Substitutions in a minibinder against a DUF1493 family protein

The target was a DUF1493 family protein from Enterobacterales: MQNIEKEIIEFIDRDYNPRKYFLFGPKRPVTLDTRIRDDLKLVFEDNEELLQTYFHRWRVEPGNFEILDYFHPGYLGRKEPDPHKPLTIAMLVESAKAGRWLYE

The starting design was a 93-residue helical minibinder: ESLRLRVFERLLRKPDELFPDAESDERYDRRVRAALARAERGDDEAEERLLNLARSRMRREATKGIEDDDAKEERFQEVVRELGEDVLAYLAQ

The predicted pose of the binder on its target:
């Protein structure tokens, strides 16, 4: 169980936590409270890859998961968040422990 | 700021230099143009988004054909190290 949390944090921190200026600048801390869209600021295709790898690697049944509930494709430079649901690392960890997506 | 702008200019051109055989990517080009327009209008996040676009394209091109996740990351980190050296040399001019 603790291994799952560490594994998911390390996976995201290694592969999906770029420095603010790509090659330079601070890396954001990656914790259970990290919001994948809002804190990591990845382009949509990177978020797709992250989630595809996550569901596969931790064998998580997707259930009701819909990526468009959490990420808006093609939206760049938009400052105001719309009604999209937040997605945190804690949500990924808890769903991996359960073997299925827990959120609606 | 001056350092950030010089890095920015270098990295926007770098995917085409590193991967000249890559297929045309109209989505990337369109997104870069849109983000540049937003930066002109004072969008505070546009530069970070431009850098993330460049990173994402470099990652996909550098790791094309690699299926193992650890190997992909190892290969991408090699490219990142080379870019870092190139950018530092560029900034020293």
């Amino acid at each position: 169980m603790q291994n799952i949390e560490k594994e998911i944090i390390e996976f995201i921190d290694r592969d999906y936590n770029p420095r603010k200026y790509f090659l330079f600048g601070p890396k954001r801390p990656v914790t259970l409270d990290t919001r994948i869209r809002d804190d990591l600021k990845l382009v949509f295709e990177d978020n797709e890859e992250l989630l595809q790898t996550y569901f596969h690697r931790w064998r998580v049944e997707p259930g009701n998961f819909e990526i468009l509930d959490y990420f808006h494709p093609g939206y760049l430079g938009r400052k105001e968040p719309d009604p999209h649901k937040p997605l945190t690392i804690a949500m990924l960890v808890e769903s991996a422990k359960a073997g299925r997506w827990l959120y609606e | 700021e001056s350092l950030r702008l010089r890095v920015f200019e270098r990295l926007l051109r770098k995917p085409d230099e590193l991967f000249p055989d890559a297929e045309s990517d109209e989505r990337y080009d369109r997104r870069v143009r849109a983000a540049l327009a937003r930066a002109e209008r004072g969008d505070d996040e546009a530069e970070e988004r431009l850098l993330n676009l460049a990173r994402s394209r470099m990652r996909r091109e550098a790791t094309k054909g690699i299926e193992d996740d650890d190997a992909k990351e190892e290969r991408f980190q090699e490219v990142v190290r080379e870019l870092g050296e190139d950018v530092l040399a560029y900034l020293a001019q």

All structures and changes in binding described here were computed, not measured at the bench.

The site combined an exposed, largely hydrophobic target loop (P18 to F24), a charged surface around V43 (including D15, K41, E45, D46 and E49), and another loop from P73 to K79. Binder helices 1 and 4 flanked the hydrophobic loop, helix 3 crossed the middle of the site, and helix 2 reached target E45 and G77. Each trial modified the running best, initially the starting design.

1. When L12A was modeled, the complex with the target was stabilized. Neither leucine nor alanine held a steady contact with the target. Elsewhere, binder L51 replaced L11 against target F22, while binder R4 and V7 let go of target Y21 and F24. The smaller side chain may have let helix 1 resettle, although these contacts did not explain the gain. L12A was carried forward.

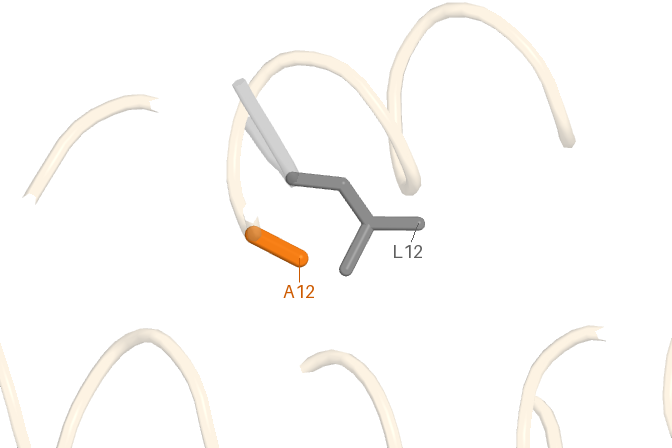
The L12A site, with the old side chain gray and the new one orange; target residues, blue in close-ups, are too distant to appear here. The close-ups each come from a single predicted structure, whose polar contacts are dashed; the text goes by what most predictions agree on, which may be fewer bonds.

2. Incorporating R55Q was predicted to reduce affinity sharply. In helix 3, the arginine had lain against target P18 and F22; with glutamine, the binder could not be placed reliably. The reach and charge of arginine probably both suited this spot between a hydrophobic loop and acidic residues. R55 stayed.

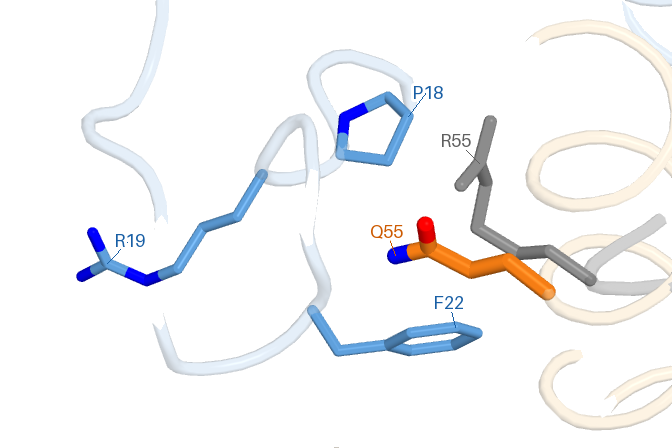
R55Q with target P18, R19 and F22.

3. With E40L/E45D, predicted affinity was neither appreciably raised nor lowered relative to the running best. Binder position 40, in helix 2, made no lasting contact in either form. In helix 3, D45 formed a salt bridge to target K41 that the glutamate had lacked, but the pair brought no net benefit and was dropped.

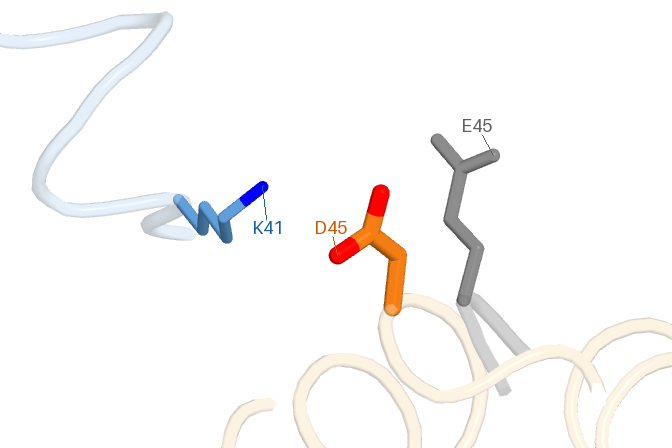
Binder E45D beside target K41.

4. For A34F/R55Y/R59Y, the computed effect was strongly unfavorable for binding. Binder A34 had rested on target L76 and binder R55 on target P18 and F22, while binder R59 had paired with target E49. The aromatic replacements gave no trustworthy binding geometry and were discarded. Losing R55 could have been enough, given trial 2, but the effects could not be separated.

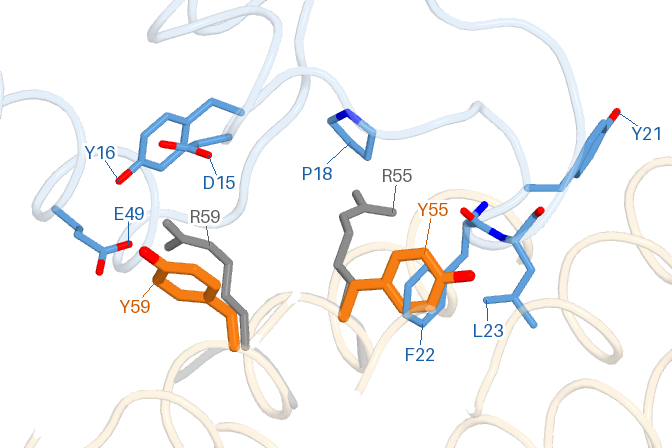
R55Y and R59Y, laid onto the earlier design's pose, near target D15, P18, F22 and E49.

5. The P15F/R49A variant was predicted to bind more strongly than the running best. Binder position 15 stayed off the interface. In helix 3, R49 had grazed target V43, whereas A49 lightly met target L76 and G77. Binder L3 and R4 also settled against target Y21, with R4 hydrogen-bonding to the backbone of target K20. Either replacing proline in helix 1 or removing bulk near the target loop may have helped. Both substitutions were kept.

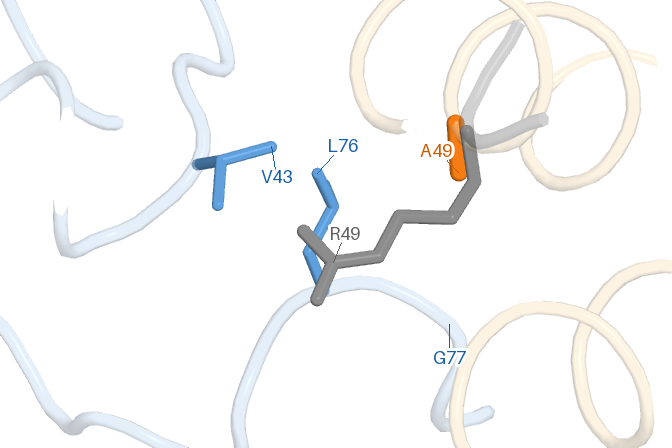
R49A with target V43, L76 and G77.

6. When L3F/E73D was modeled, the complex was severely destabilized. Binder L3 had contacted target Y21, and E73 in helix 4 had lain along target R14 and D15, despite sharing the latter's charge. The variant had no dependable placement, so the loss could not be assigned to the larger ring or the shorter acid. Neither was retained.

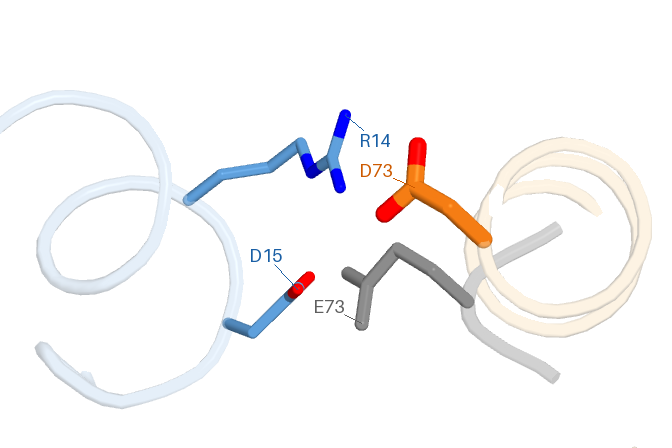
E73D with target R14 and D15.

7. Incorporating R38E was expected to reduce affinity. From helix 2, the arginine had hydrogen-bonded to the backbone of target G77 and leaned on target R78. Glutamate only brushed R78, and binder E48 lost its salt bridge to target K41. Donating a hydrogen bond to the loop backbone, which a carboxylate cannot do, seemed more useful than complementing the nearby charge. R38 remained.

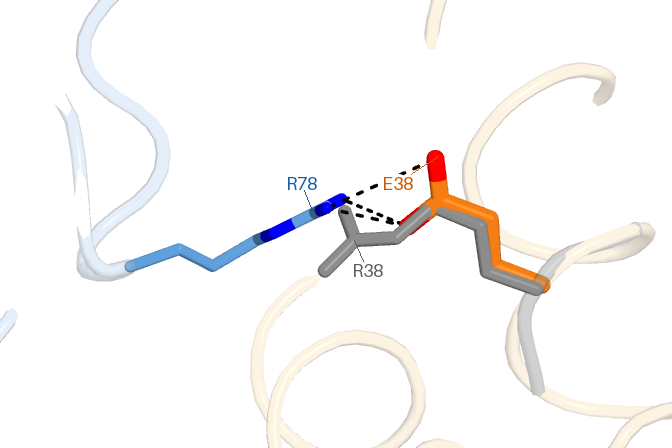
R38E beside target R78, with the old binder laid onto the new pose.

8. With E45D alone, predicted affinity was raised relative to the running best. The glutamate had scarcely reached target K41; aspartate formed a salt bridge with it and fitted against target G77. Binder R38 also gained a hydrogen bond to the backbone of target L76. The shorter acid apparently positioned its charge better. In trial 3, that advantage may have been masked by E40L or by the absence of P15F/R49A. E45D was adopted.

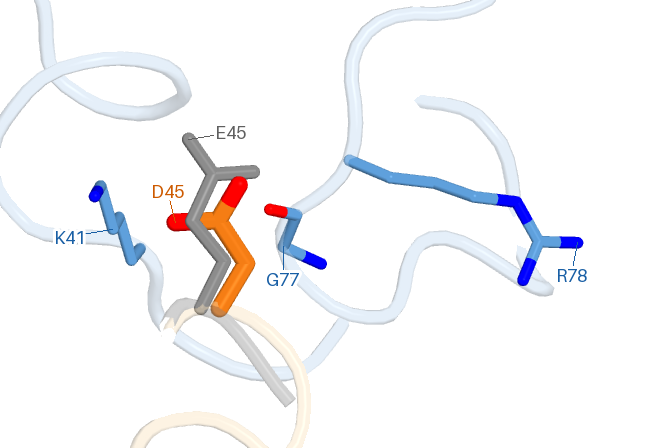
Binder E45D with target K41, G77 and R78.

9. For L3F/A54K, the modeled effect on binding was highly unfavorable. F3 still lay against target Y21, but K54 in helix 3 lost the alanine's faint contact with target F22. Binder V7, L11 and R55 also disengaged from target F24, L23 and P18, respectively, suggesting a poorer fit around the hydrophobic loop. L3F had now appeared in two large losses, though never alone. The pair was rejected.

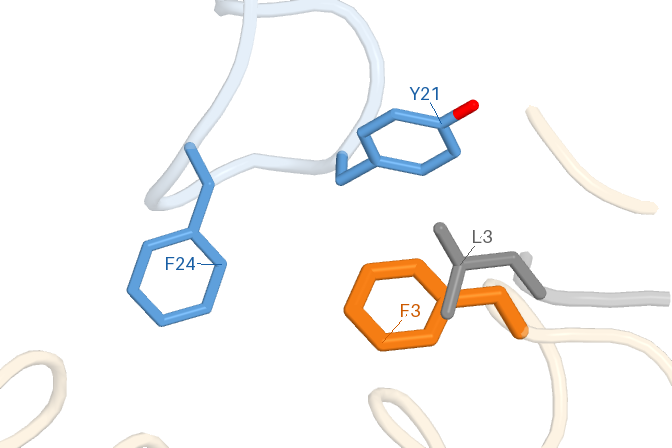
L3F with target Y21 and F24.

10. The D45N/S56V variant had much weaker predicted binding than the running best. The salt bridge from binder position 45 to target K41 became a hydrogen bond, and the contact with target G77 disappeared. Further along helix 3, valine could not reproduce the serine's hydrogen bond to target D46. Either loss of polar complementarity could have been costly, and both substitutions were set aside.

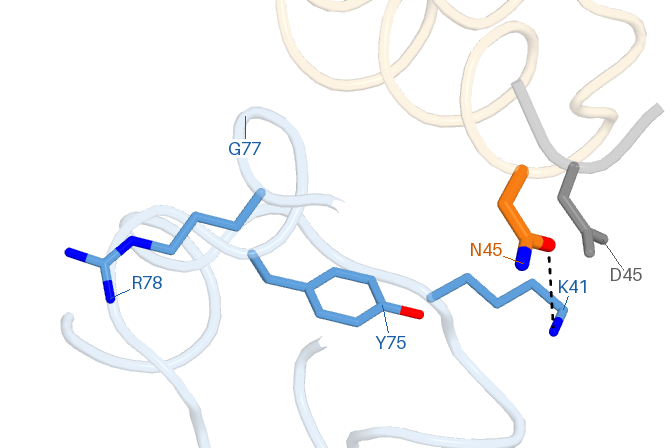
D45N with target K41, Y75, G77 and R78.

11. When S24P/M58Y/G84A was modeled, the complex was stabilized. P24, in a binder loop, had no steady target contact, Y58 gave up the methionine's contact with target F22, and A84 skimmed target L23 as glycine had. Binder S56 newly met target V43, while binder R38 moved clear of the like charge of target R78, but other contacts were lost. Proline may have stiffened the loop, or alanine steadied helix 4; no substitution could be credited individually. All three were carried forward.

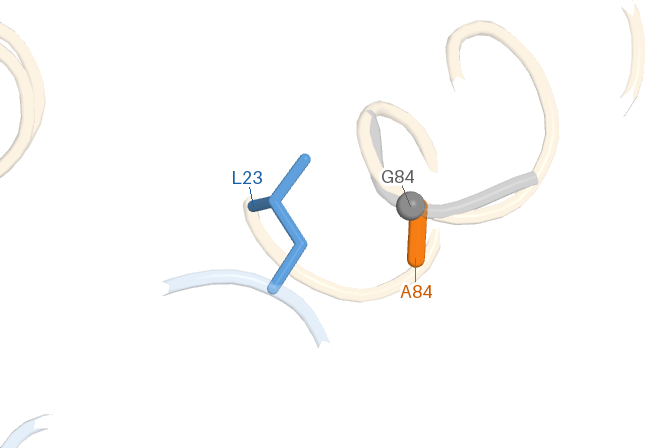
G84A beside target L23.

12. Incorporating E73M/L88I left predicted affinity essentially unaltered. In helix 4, methionine stayed against target D15 without the charge conflict but no longer contacted target R14, and isoleucine met target F24 as leucine had. Gains and losses may have canceled. The running best was unchanged.

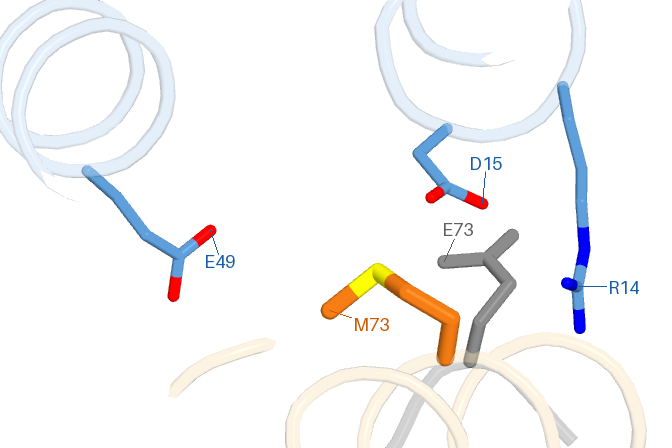
E73M with target R14, D15 and E49.

13. With D69L, computed affinity was neither clearly raised nor lowered. This helix 4 position exchanged a salt bridge to target R57 for a nonpolar contact with target F11. It could apparently use either neighbor to similar effect, and the aspartate was kept.

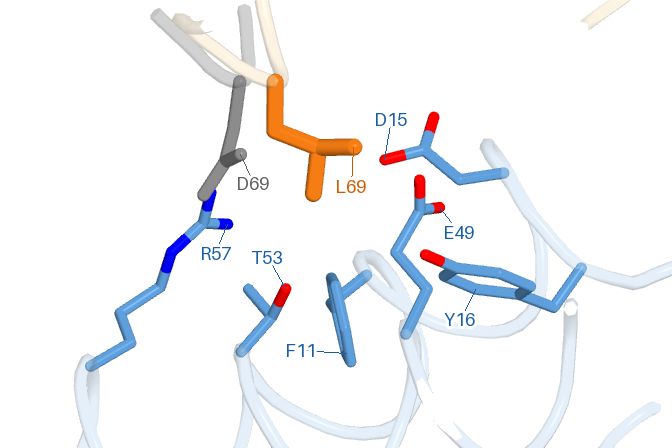
D69L among target residues including F11, T53 and R57.

14. For E48R/L91D, the predicted effect was unfavorable for binding. E48 in helix 3 had formed salt bridges with target R28 and K41; arginine put a positive charge beside them, although it hydrogen-bonded to the backbone of target D39. In helix 4, D91 lost the leucine's light contact with target F24, and binder L88 left that ring too. Repulsion at position 48 was a plausible cause, as was an acid near the hydrophobic loop. Neither was kept.

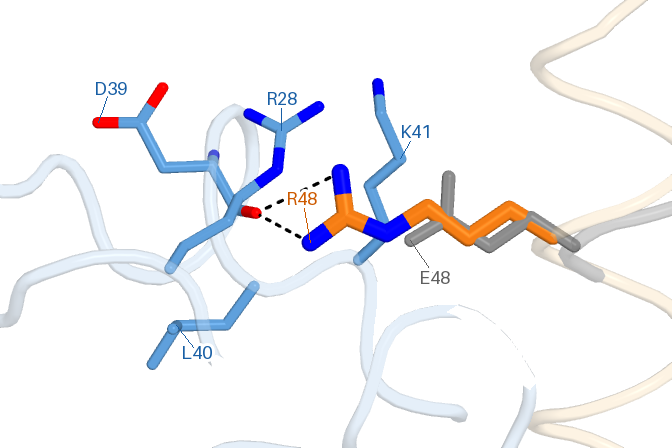
E48R with target R28, D39, L40 and K41.

15. The A84M variant had modeled binding on par with that of the running best. Methionine reached from helix 4 to make fuller contact with target L23, but binder V80 lost its own contact with that leucine. The added bulk seemed to redistribute the packing without improving it, and A84 stayed.

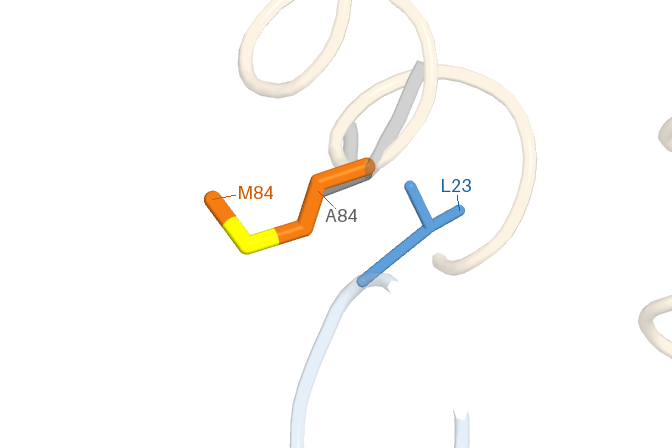
A84M beside target L23.

16. When R38V/R59H was modeled, the complex was destabilized. V38 lacked the arginine's hydrogen bond to the backbone of target L76 and only grazed target Y75. In helix 3, H59 made a marginal contact with target E49 in place of a salt bridge. Both positions probably benefited from a long, charged donor, though their shares of the loss were unresolved. Both arginines were retained.

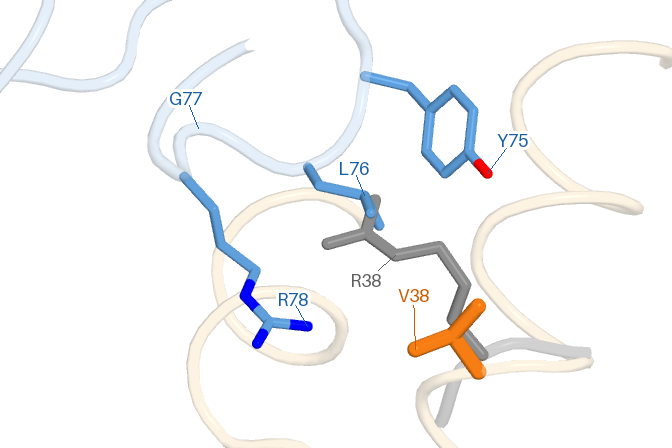
R38V with target Y75, L76, G77 and R78.

17. Incorporating E48R/R55A was predicted to reduce affinity greatly. Binder E48 had paired with target R28 and K41, while binder R55 had hydrogen-bonded to the backbone of target D15 and covered target P18 and F22. No reliable complex emerged after the charge reversal and truncation. This agreed with trials 2 and 14 without separating the effects, and the variant was discarded.

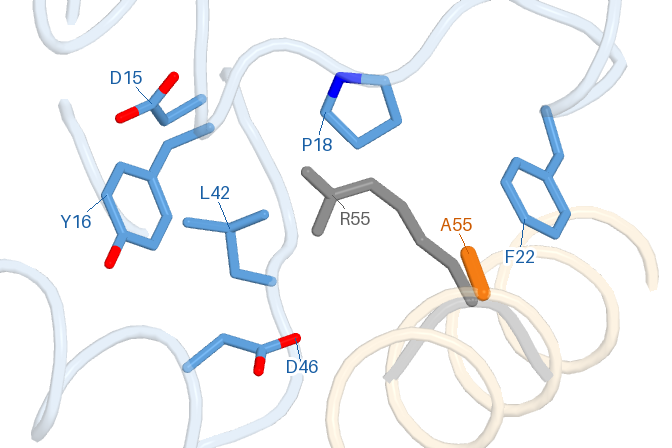
R55A among target residues including D15, P18, F22 and D46.

18. With D43E, expected affinity stayed about level with the running best. The aspartate, in the binder loop before helix 3, had formed a salt bridge with target K79, whereas glutamate found no steady partner. That ion pair probably contributed little, as is common for exposed ones. D43E was not adopted.

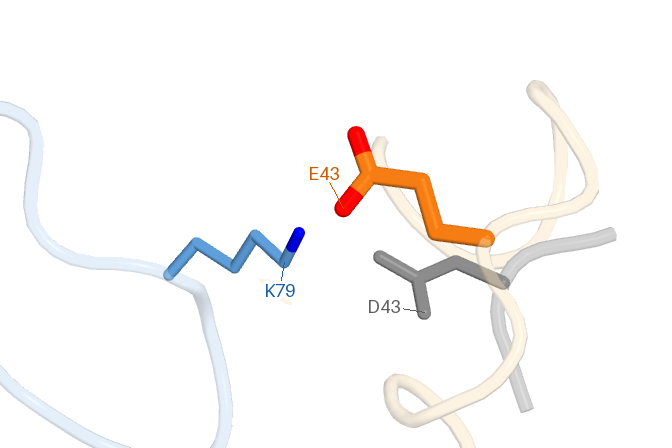
D43E beside target K79.

19. For R55K, the computed effect was unfavorable for binding. Lysine preserved the hydrogen bond to the backbone of target D15 and the contact with target F22, but lost target P18. The penalty was smaller than with glutamine, suggesting that a long cation did part of the job and the broad, flat guanidinium completed the fit. R55 was kept.

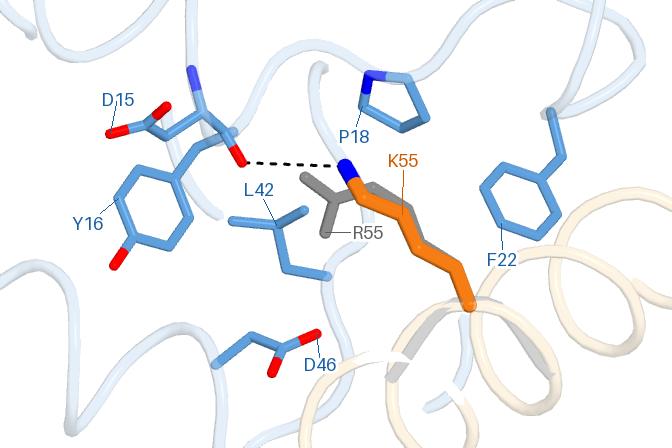
R55K among target residues including D15, P18 and F22.

The best design overall came from trial 11. It carried L12A/P15F/S24P/E45D/R49A/M58Y/G84A, had a confidently modeled interface, and was predicted to bind far better than the starting design.

Its sequence was: ESLRLRVFERLARKFDELFPDAEPDERYDRRVRAALARAERGDDDAEEALLNLARSRYRREATKGIEDDDAKEERFQEVVRELAEDVLAYLAQ

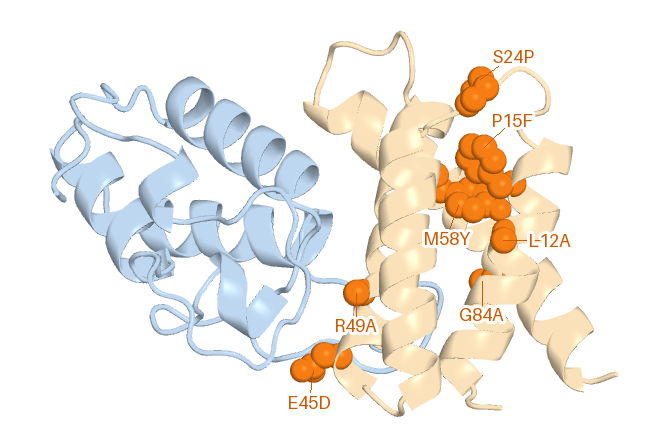
The whole final complex, with the target pale blue, the binder pale orange and the side chains that differ from the start as orange spheres.

Taken together, the predictions favored a binder whose helix 3 closely matched the target's polar groups. The clearest preference was for arginine at binder position 55, against target P18, F22 and the backbone of D15; even lysine fell short. Aspartate was preferred at binder position 45, facing target K41, at least alongside P15F/R49A. In helix 2, R38 was favored, probably as a donor to the target backbone at L76 or G77. Combined substitutions suggested, less securely, keeping binder E48 for target R28 and K41, binder S56 for target D46, and binder R59 for target E49.

Around these polar contacts, the favored model enclosed target Y21 to F24 with nonpolar binder side chains, including L3, V7, L11, L51, F76, V80 and L88, and set binder A49 and L53 against target L76. Binder R27 and R31 paired with target E45 but were never varied. Binder positions 43, 69 and 84 tolerated change, and L12A showed that a residue outside the interface could matter. The predictions argued against replacing R55 or R38 and, with the caution due to paired substitutions, against placing a cation by target R28 and K41, removing the hydroxyl facing target D46, or introducing bulk or charge at binder positions 3, 54 and 91 beside the hydrophobic loop.